Target, a DUF2087 domain-containing protein: MTLDFDRDRETVFEKHRRNDSMPGNSALKLLVLEELLDREFEVGEVYENDEFTRRIGEHFAEPIHLRRELVNFGYARYDNRENEYEVRTLELSEADVRANSHLERHAKDLGVLE
Starting binder, a 69-residue minibinder: PARPSALTVLLNLKIEQIKGDPEKADRFLAFLERQARAAAEDDGDKDASEFYASLKDRVYERLREYARQ

In silico complex, binder last:
Amino acid sequence: MTLDFDRDRETVFEKHRRNDSMPGNSALKLLVLEELLDREFEVGEVYENDEFTRRIGEHFAEPIHLRRELVNFGYARYDNRENEYEVRTLELSEADVRANSHLERHAKDLGVLE
Amino acid sequence: PARPSALTVLLNLKIEQIKGDPEKADRFLAFLERQARAAAEDDGDKDASEFYASLKDRVYERLREYARQ
């Protein structure tokens, strides 16, 4: 039985897209990023830098910040040799969360980790 | 189909840690309540406050479902 945030994601995303801003709250930020991924990208696909950035820019005026956030949380992997982004599935074990300082911080903010 | 949400994954990990431990469950629910109050009172963020309050209710219902099994 998995909690479901699909309606939350849609509601929060549309509000922040309309306002052209990212939420300050960490849980809401994850909702916006995940909805963006679902709207514009496919897991396992590779995108050239300009196309990756352009797709984010369909929704937000400053797509480079969101692009960095996607990489930092592990939703995308940057290949600097090819200047490309691979969109990834998140298989989040506790070890994976503790290995990523951005995810670890959010997990602590949510009370999931100490 | 949709990829699993990071929130879903993280919260399910937490629920697995606490679902057999009433003291840990109570502490987590109290933490979520405090986050809802802090978001509203300290940050003025009504959206975040409502999210945490809803999350607390959803976690509580999940823990109740486990206890009935």

The target offers this binder a largely greasy surface. Phe5, Ala27, Leu28, Leu30, Leu31 and Leu110 form its core, with polar or charged neighbors in Lys15, Asn25, Glu34 and His106. The binder meets it with three helices. Helix 1 lays Leu7, Leu10 and Leu11 against the greasy residues, helix 2 adds Phe28 and Phe31 near the target's Leu110 and Gly111, and helix 3 brings Phe51 and Leu55 to Phe5, while its Asp47 pairs with the target's Lys15.

All structures and binding effects here are computed, not measured. Each mutant is compared with the reference, the best design so far, and replaces it only if it scores better. Most mutants carry several replacements, so credit and blame are usually shared.

What if the binder's Lys14→Glu on helix 1, Gln35→Asp on helix 2 and Arg62→Tyr on helix 3 are made together? The mutant is predicted to be strongly harmful, and the reference stays. Lys14 had hydrogen-bonded through its side chain to the backbone of the target's Gly111 and rested on Val112; Arg62 had reached Met1. The model finds no reliable placement for the mutant, so the new contacts can't be read. Two new acids near the target's Asp109 and Glu114 may add repulsion.

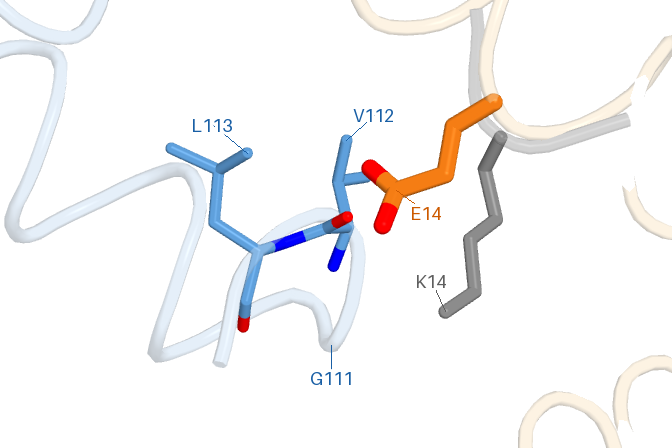
Lys14→Glu laid onto the earlier design's pose, with the target's Gly111, Val112 and Leu113; old side chain gray, new one orange, target residues blue. Each close-up shows one of several predicted models, with close polar atoms joined by dashes; the text counts only contacts that most of the models share.

Can helix 1 take Leu7→Thr while helix 3 takes Arg62→Gln? This mutant is superior by the score, by a wide margin, and both replacements carry forward. Leu7 had touched Phe5, Ala27, Leu30, Leu31 and Leu110. Thr7 keeps only Leu110 from that set but gains a hydrogen bond to His106. Gln62 loses a hydrogen bond to Met1's backbone, yet still touches Met1 and now Leu3. A plausible reason is that a small polar side chain suits the mixed surroundings of His106 and Leu110, though the two changes are not separated.

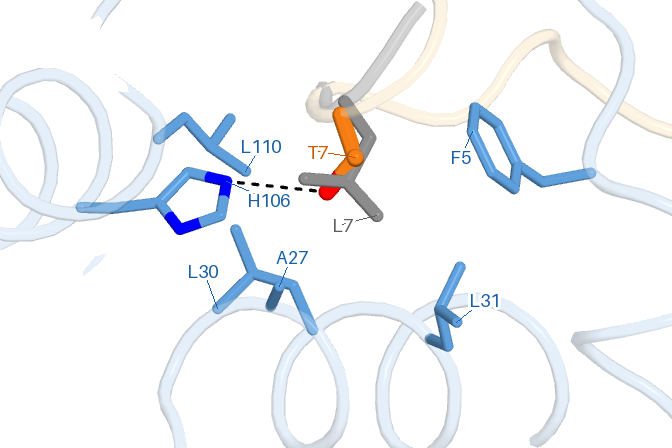
Leu7→Thr beside the target's Phe5, Ala27, Leu30, Leu31, His106 and Leu110.

Would longer side chains work, with Thr7→Lys on helix 1, Leu32→Met on helix 2 and Leu55→Lys on helix 3? Predicted affinity is far lower, and the reference holds. Thr7 had bonded to His106, Leu55 had sat on Phe5, and Leu32 had made only marginal contact with Leu110. No trustworthy pose emerges for the mutant. Placing two positive charges near greasy residues is a likely cost.

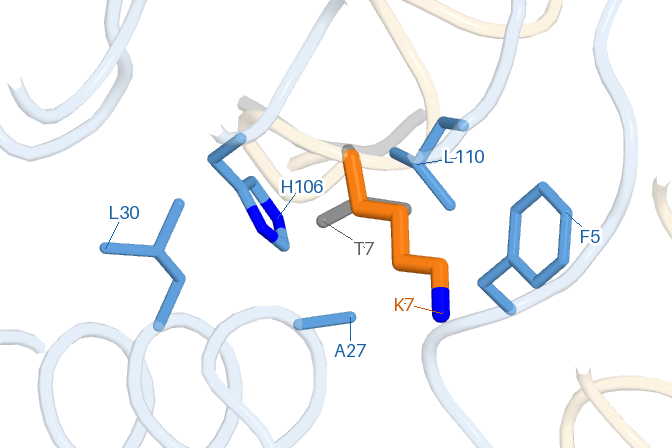
Thr7→Lys near the target's Phe5, Ala27, Leu30, His106 and Leu110.

Does an acid one carbon longer serve as well, in Asp47→Glu with Val59→Glu, both on helix 3? The mutant is predicted to be harmful, by a large margin. Glu47 still touches Lys15 but loses the salt bridge that Asp47 made. Glu59 gains contact with Met1 and Leu3, where Val59 had little, and Thr7 swaps its His106 bond for one to Ala27's backbone. The extra length at position 47 may spoil the charge pairing, but Val59→Glu could share the blame.

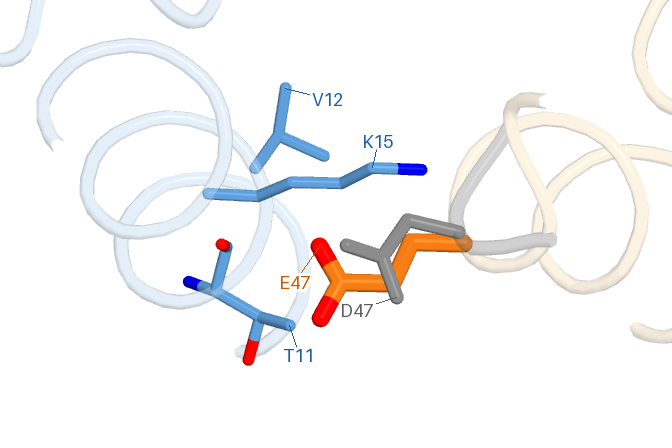
Asp47→Glu, with the old binder laid onto the new pose, near the target's Thr11, Val12 and Lys15.

How about aromatic bulk, with Arg3→Tyr in the leading loop and Asn12→Phe on helix 1? It is far inferior by the score, so neither is kept. Tyr3 gains contacts with Leu3, Asp4 and Phe5, but Phe12 gives up Asn12's side-chain bond to Leu3's backbone and touches Met1 instead. The whole binder shifts, and Val9 loses Leu92. Added bulk probably forces that shift, whichever residue is responsible.

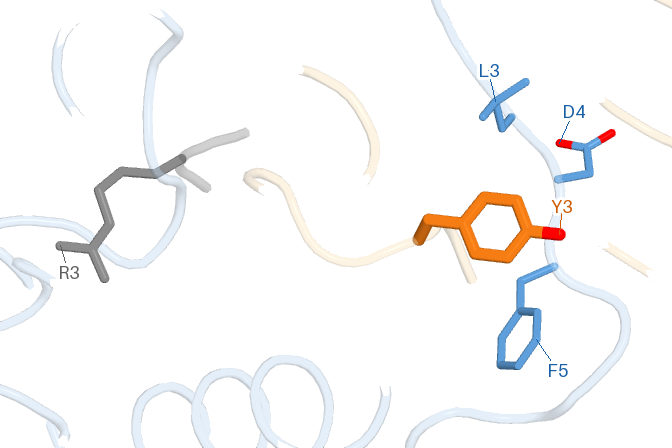
Arg3→Tyr, with the old binder laid onto the new pose, near the target's Leu3, Asp4 and Phe5.

What follows from Lys14→Leu on helix 1, Phe28→Gly on helix 2 and Ala48→Lys on helix 3? Prediction puts this mutant far below the reference. Lys14 had held Gly111's backbone, Phe28 had covered Gly111, and Ala48 had touched Asn25. With no dependable pose, the replacements' own contacts are unknown. Losing a polar anchor and an aromatic ring from neighboring spots offers a reasonable explanation.

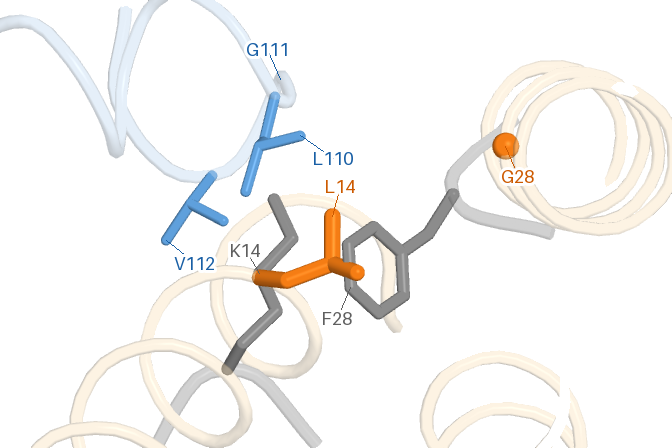
Lys14→Leu and Phe28→Gly near the target's Leu110, Gly111 and Val112.

Can Phe31→Asp on helix 2 be paired with Leu55→Phe and Glu65→Phe on helix 3? The combination is predicted to be very harmful. Phe31 had covered Asp109, Leu110 and Gly111; Asp31 holds nothing steadily. Phe55 keeps Phe5 and adds Leu3, while Phe65 finds no lasting partner. Swapping a greasy ring for an acid beside Asp109 is the likeliest loss, since position 55 gains contact.

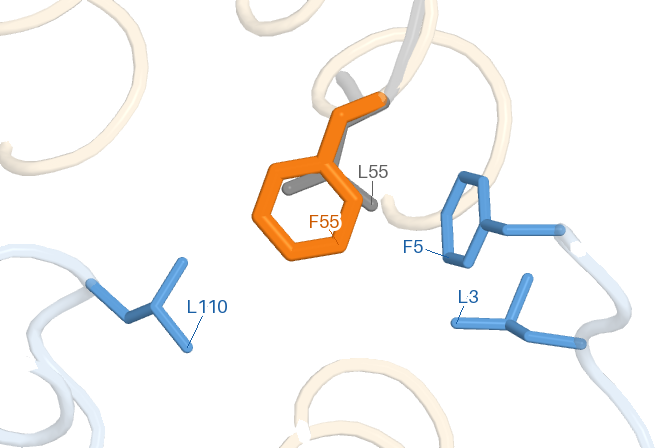
Leu55→Phe near the target's Leu3, Phe5 and Leu110.

What do Val9→Lys on helix 1 and Asp47→Trp with Ala48→Thr on helix 3 do? Predicted affinity drops sharply. In the reference, Val9 meets Leu92, Asp47 pairs with Lys15, and Ala48 lies against Asn25. The mutant's pose is too uncertain to show what replaces them. Tryptophan cannot supply Asp47's negative charge, and lysine is a poor match for Leu92, so either could contribute.

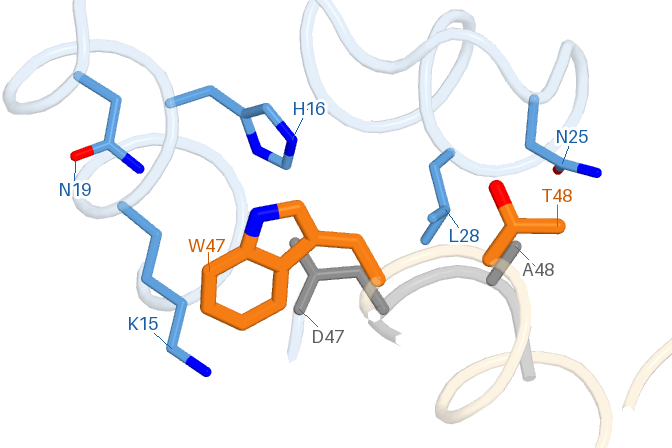
Asp47→Trp and Ala48→Thr near the target's Lys15, His16, Asn19, Asn25 and Leu28.

Do two small hydroxyls help helix 1, as Ala6→Ser and Thr8→Ser? The mutant is far inferior by the score, despite a richer set of contacts. Ser6 keeps the backbone bond to Glu34 and adds side-chain bonds to Glu34 and to Leu92's backbone; Ser8 bonds to Leu3's backbone and touches Phe5. The contacts don't explain the loss.

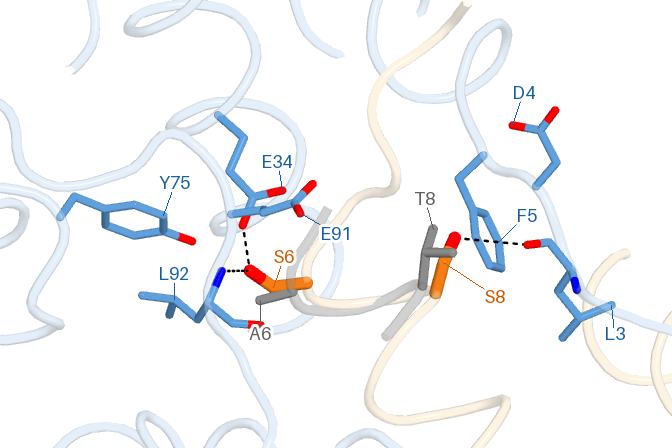
Ala6→Ser and Thr8→Ser near the target's Leu3, Asp4, Phe5, Glu34, Tyr75, Glu91 and Leu92.

And if side chains are stripped from helix 1, with Ala6→Gly and Leu11→Gly? This is predicted to be severely harmful. Ala6 had touched Leu92, and Leu11 had covered Leu3, Phe5 and Leu110. The model cannot place the mutant with confidence. Glycine removes greasy surface and loosens helices, which probably hurts twice over.

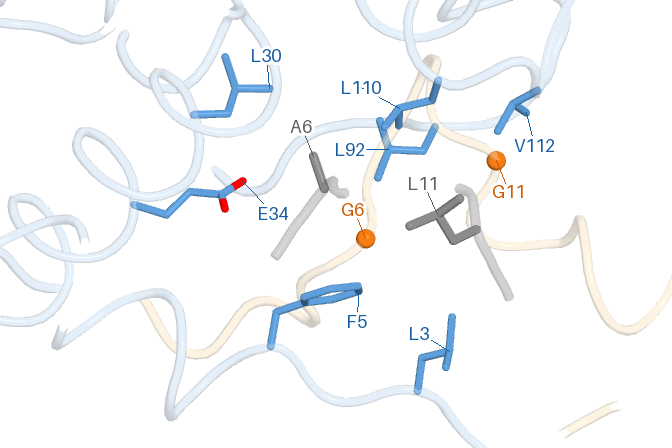
Ala6→Gly and Leu11→Gly laid onto the earlier design's pose, near the target's Leu3, Phe5, Leu30, Glu34, Leu92, Leu110 and Val112.

What does Thr8→Ser do alongside Arg68→Ala, near the end of helix 3? The mutant is predicted to be helpful, a plain gain, and both replacements join the reference. Ser8 hydrogen-bonds to Leu3's backbone and touches Phe5, where Thr8 had only grazed both; Thr7 also gains Phe5. Position 68 has no steady target contact before or after. The smaller serine may fit more easily here. Since it also appeared in the losing pair with Ala6→Ser, suspicion there falls on position 6, though not conclusively.

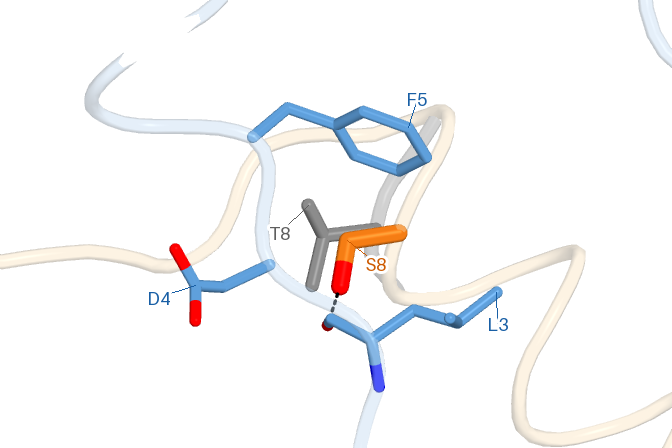
Thr8→Ser near the target's Leu3, Asp4 and Phe5.

Are charges dispensable in Arg3→Ser in the loop, with Asp47→Ser and Glu65→Ala on helix 3? Apparently not: predicted affinity is much lower. Arg3 had rested on Thr89, and Ser3 has almost nothing. Ser47 still hydrogen-bonds to Lys15 but cannot form a salt bridge. Position 65 stays marginal, near Met1. The lost charge at position 47 is a credible cause, with Arg3→Ser another.

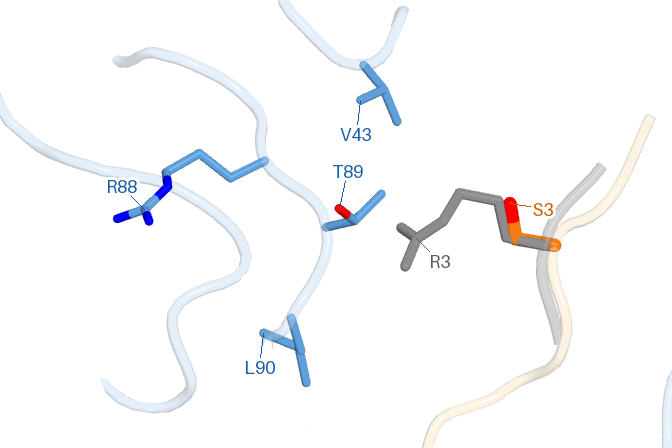
Arg3→Ser near the target's Val43, Arg88, Thr89 and Leu90.

Does helix 1 gain from Leu10→His and Ile15→Met? The mutant is inferior by the score, a plain loss, and is set aside. His10 gains a hydrogen bond to His106 and keeps Ala107 and Val112, but loses Leu110. Met15 holds Leu3 and adds Met1. Trading leucine's greasy surface for a polar ring may cost more than the new bond returns.

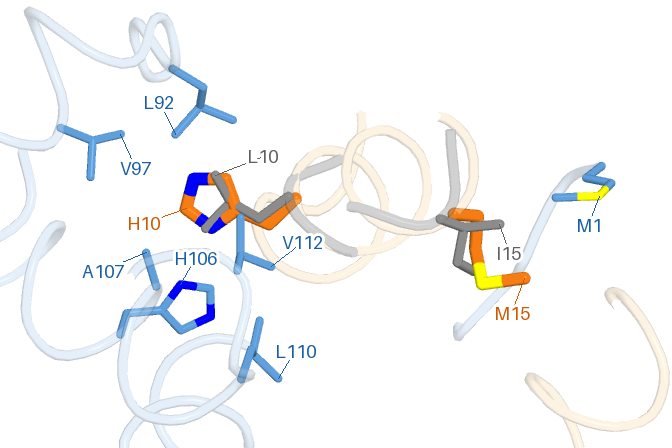
Leu10→His and Ile15→Met near the target's Met1, Leu92, Val97, His106, Ala107, Leu110 and Val112.

Will Lys14→Arg on helix 1 and Asp47→Leu on helix 3 hold their ground? They are predicted to be strongly harmful together. Arg14 keeps the bond to Gly111's backbone and the contact with Val112, and even adds a salt bridge to Glu114. Leu47 touches Val12 and Lys15 but loses its charge pairing. That points, tentatively, to position 47.

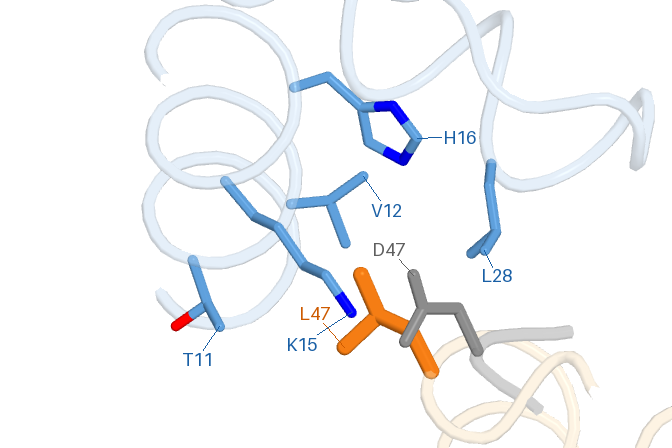
Asp47→Leu near the target's Thr11, Val12, Lys15, His16 and Leu28.

What of aromatics in Thr7→Trp on helix 1, and Phe51→Tyr and Glu65→Trp on helix 3? By the score this mutant is far inferior. Trp7 reaches Leu30 and Leu110 but drops Phe5 and the His106 bond. Tyr51 keeps Ala27 and Leu28 and gains Leu31, yet loses Phe5; Trp65 barely meets Met1. Tryptophan's size may be too much for position 7.

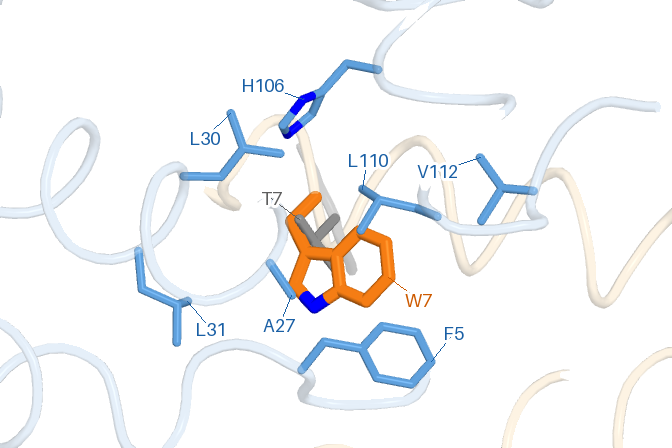
Thr7→Trp near the target's Phe5, Ala27, Leu30, Leu31, His106, Leu110 and Val112.

Could Pro4→Arg in the loop, with Thr7→Leu and Asn12→Leu on helix 1, do better? Predicted affinity falls a long way. Arg4 gains a bond from its own backbone to Glu91. Leu7 touches Phe5 and Ala27 but cannot bond to His106, and Leu12 loses Asn12's bond to Leu3's backbone while touching Met1 and Leu3. Two polar partners go unsatisfied, a probable part of the cost.

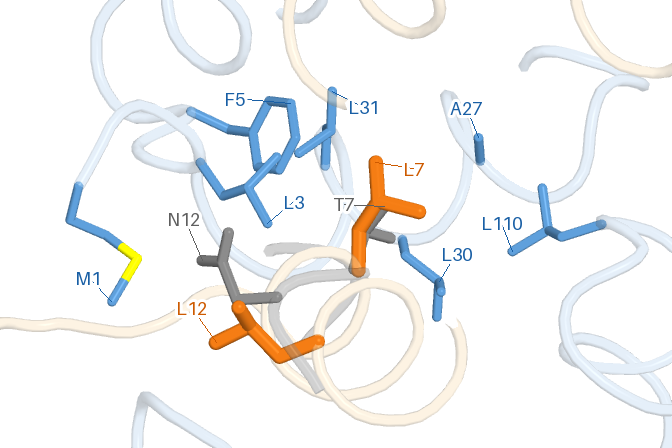
Thr7→Leu and Asn12→Leu near the target's Met1, Leu3, Phe5, Ala27, Leu30, Leu31 and Leu110.

Is Ser5→Ala in the loop compatible with Asp47→Phe on helix 3? The pair is predicted to be very harmful. Phe47 spreads over Thr11, Val12, Lys15, His16 and Leu28, many more neighbors than Asp47 had, but the salt bridge is gone. Ala5 remains marginal, near Glu34. Here, too, the missing negative charge could outweigh added contact.

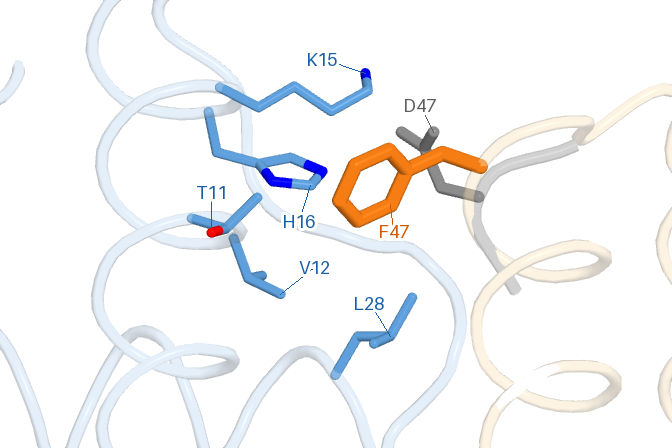
Asp47→Phe near the target's Thr11, Val12, Lys15, His16 and Leu28.

What do Ser5→Arg in the loop, Leu13→Phe on helix 1 and Phe51→Lys on helix 3 bring? A large predicted loss, with the reference unchanged. Phe51 had filled the space by Phe5, Ala27 and Leu28, while Ser5 and Leu13 had made only slight contacts. The mutant has no pose worth interpreting. A charged lysine among greasy residues is the most obvious liability.

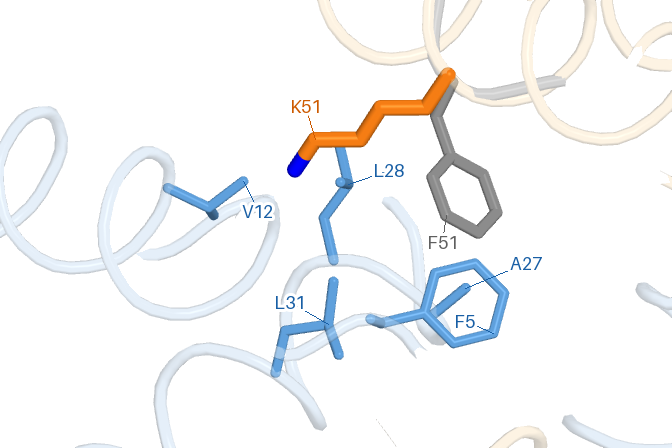
Phe51→Lys laid onto the earlier design's pose, near the target's Phe5, Val12, Ala27, Leu28 and Leu31.

And what about gentler changes along helix 3: Phe51→Tyr, Leu55→Ile and Arg58→His? The mutant is superior by the score, a plain improvement, and all three are retained. Tyr51 keeps Phe5, Ala27 and Leu28 and adds Leu31. Ile55 touches Phe5 and Leu110 more firmly than Leu55 did. His58 stays on Phe5 but gives up Arg58's salt bridge to Asp8 and its bond to Asp4's backbone. Preserving greasy and aromatic character probably helps, though no single replacement can claim the gain.

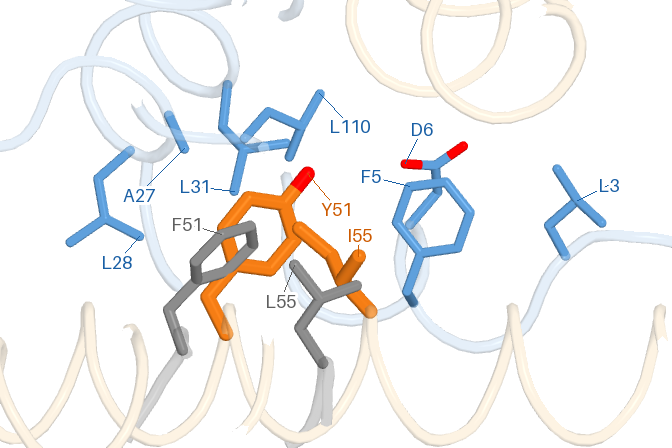
Phe51→Tyr and Leu55→Ile near the target's Leu3, Phe5, Asp6, Ala27, Leu28, Leu31 and Leu110.

That last mutant is the best design overall, predicted to be far better than the starting binder: PARPSATSVLLNLKIEQIKGDPEKADRFLAFLERQARAAAEDDGDKDASEYYASIKDHVYEQLREYAAQ

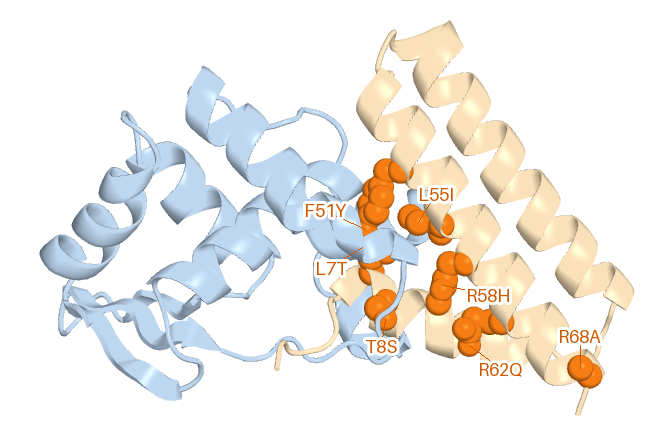
The whole final complex, target pale blue and binder pale orange, with side chains that differ from the start as orange spheres.

So what does this target want from a binder? The predictions favor a greasy core with a few well-placed polar contacts. On helix 1, Leu10 and Leu11 cover Leu110 and its neighbors; histidine at 10 and glycine at 11 both appear in losing mutants. Position 7 favors threonine, which can bond to His106: leucine, lysine and tryptophan all fare worse in combination. Serine at 8 looks acceptable, while alanine at 6 seems best left alone, since serine and glycine there both accompany large losses.

Near Gly111, the predictions favor keeping Lys14, Phe28 and Phe31. On helix 3, position 51 wants an aromatic ring, with tyrosine now in place, and position 55 a greasy side chain such as isoleucine; lysine at either accompanies a large loss.

The most consistent warning concerns Asp47, opposite Lys15. Glutamate, tryptophan, serine, leucine and phenylalanine all coincide with large predicted losses, although never alone. Keep that short acid, avoid placing charges against the greasy core, and don't take extra contacts as proof of a better design: several mutants gain them and still score worse.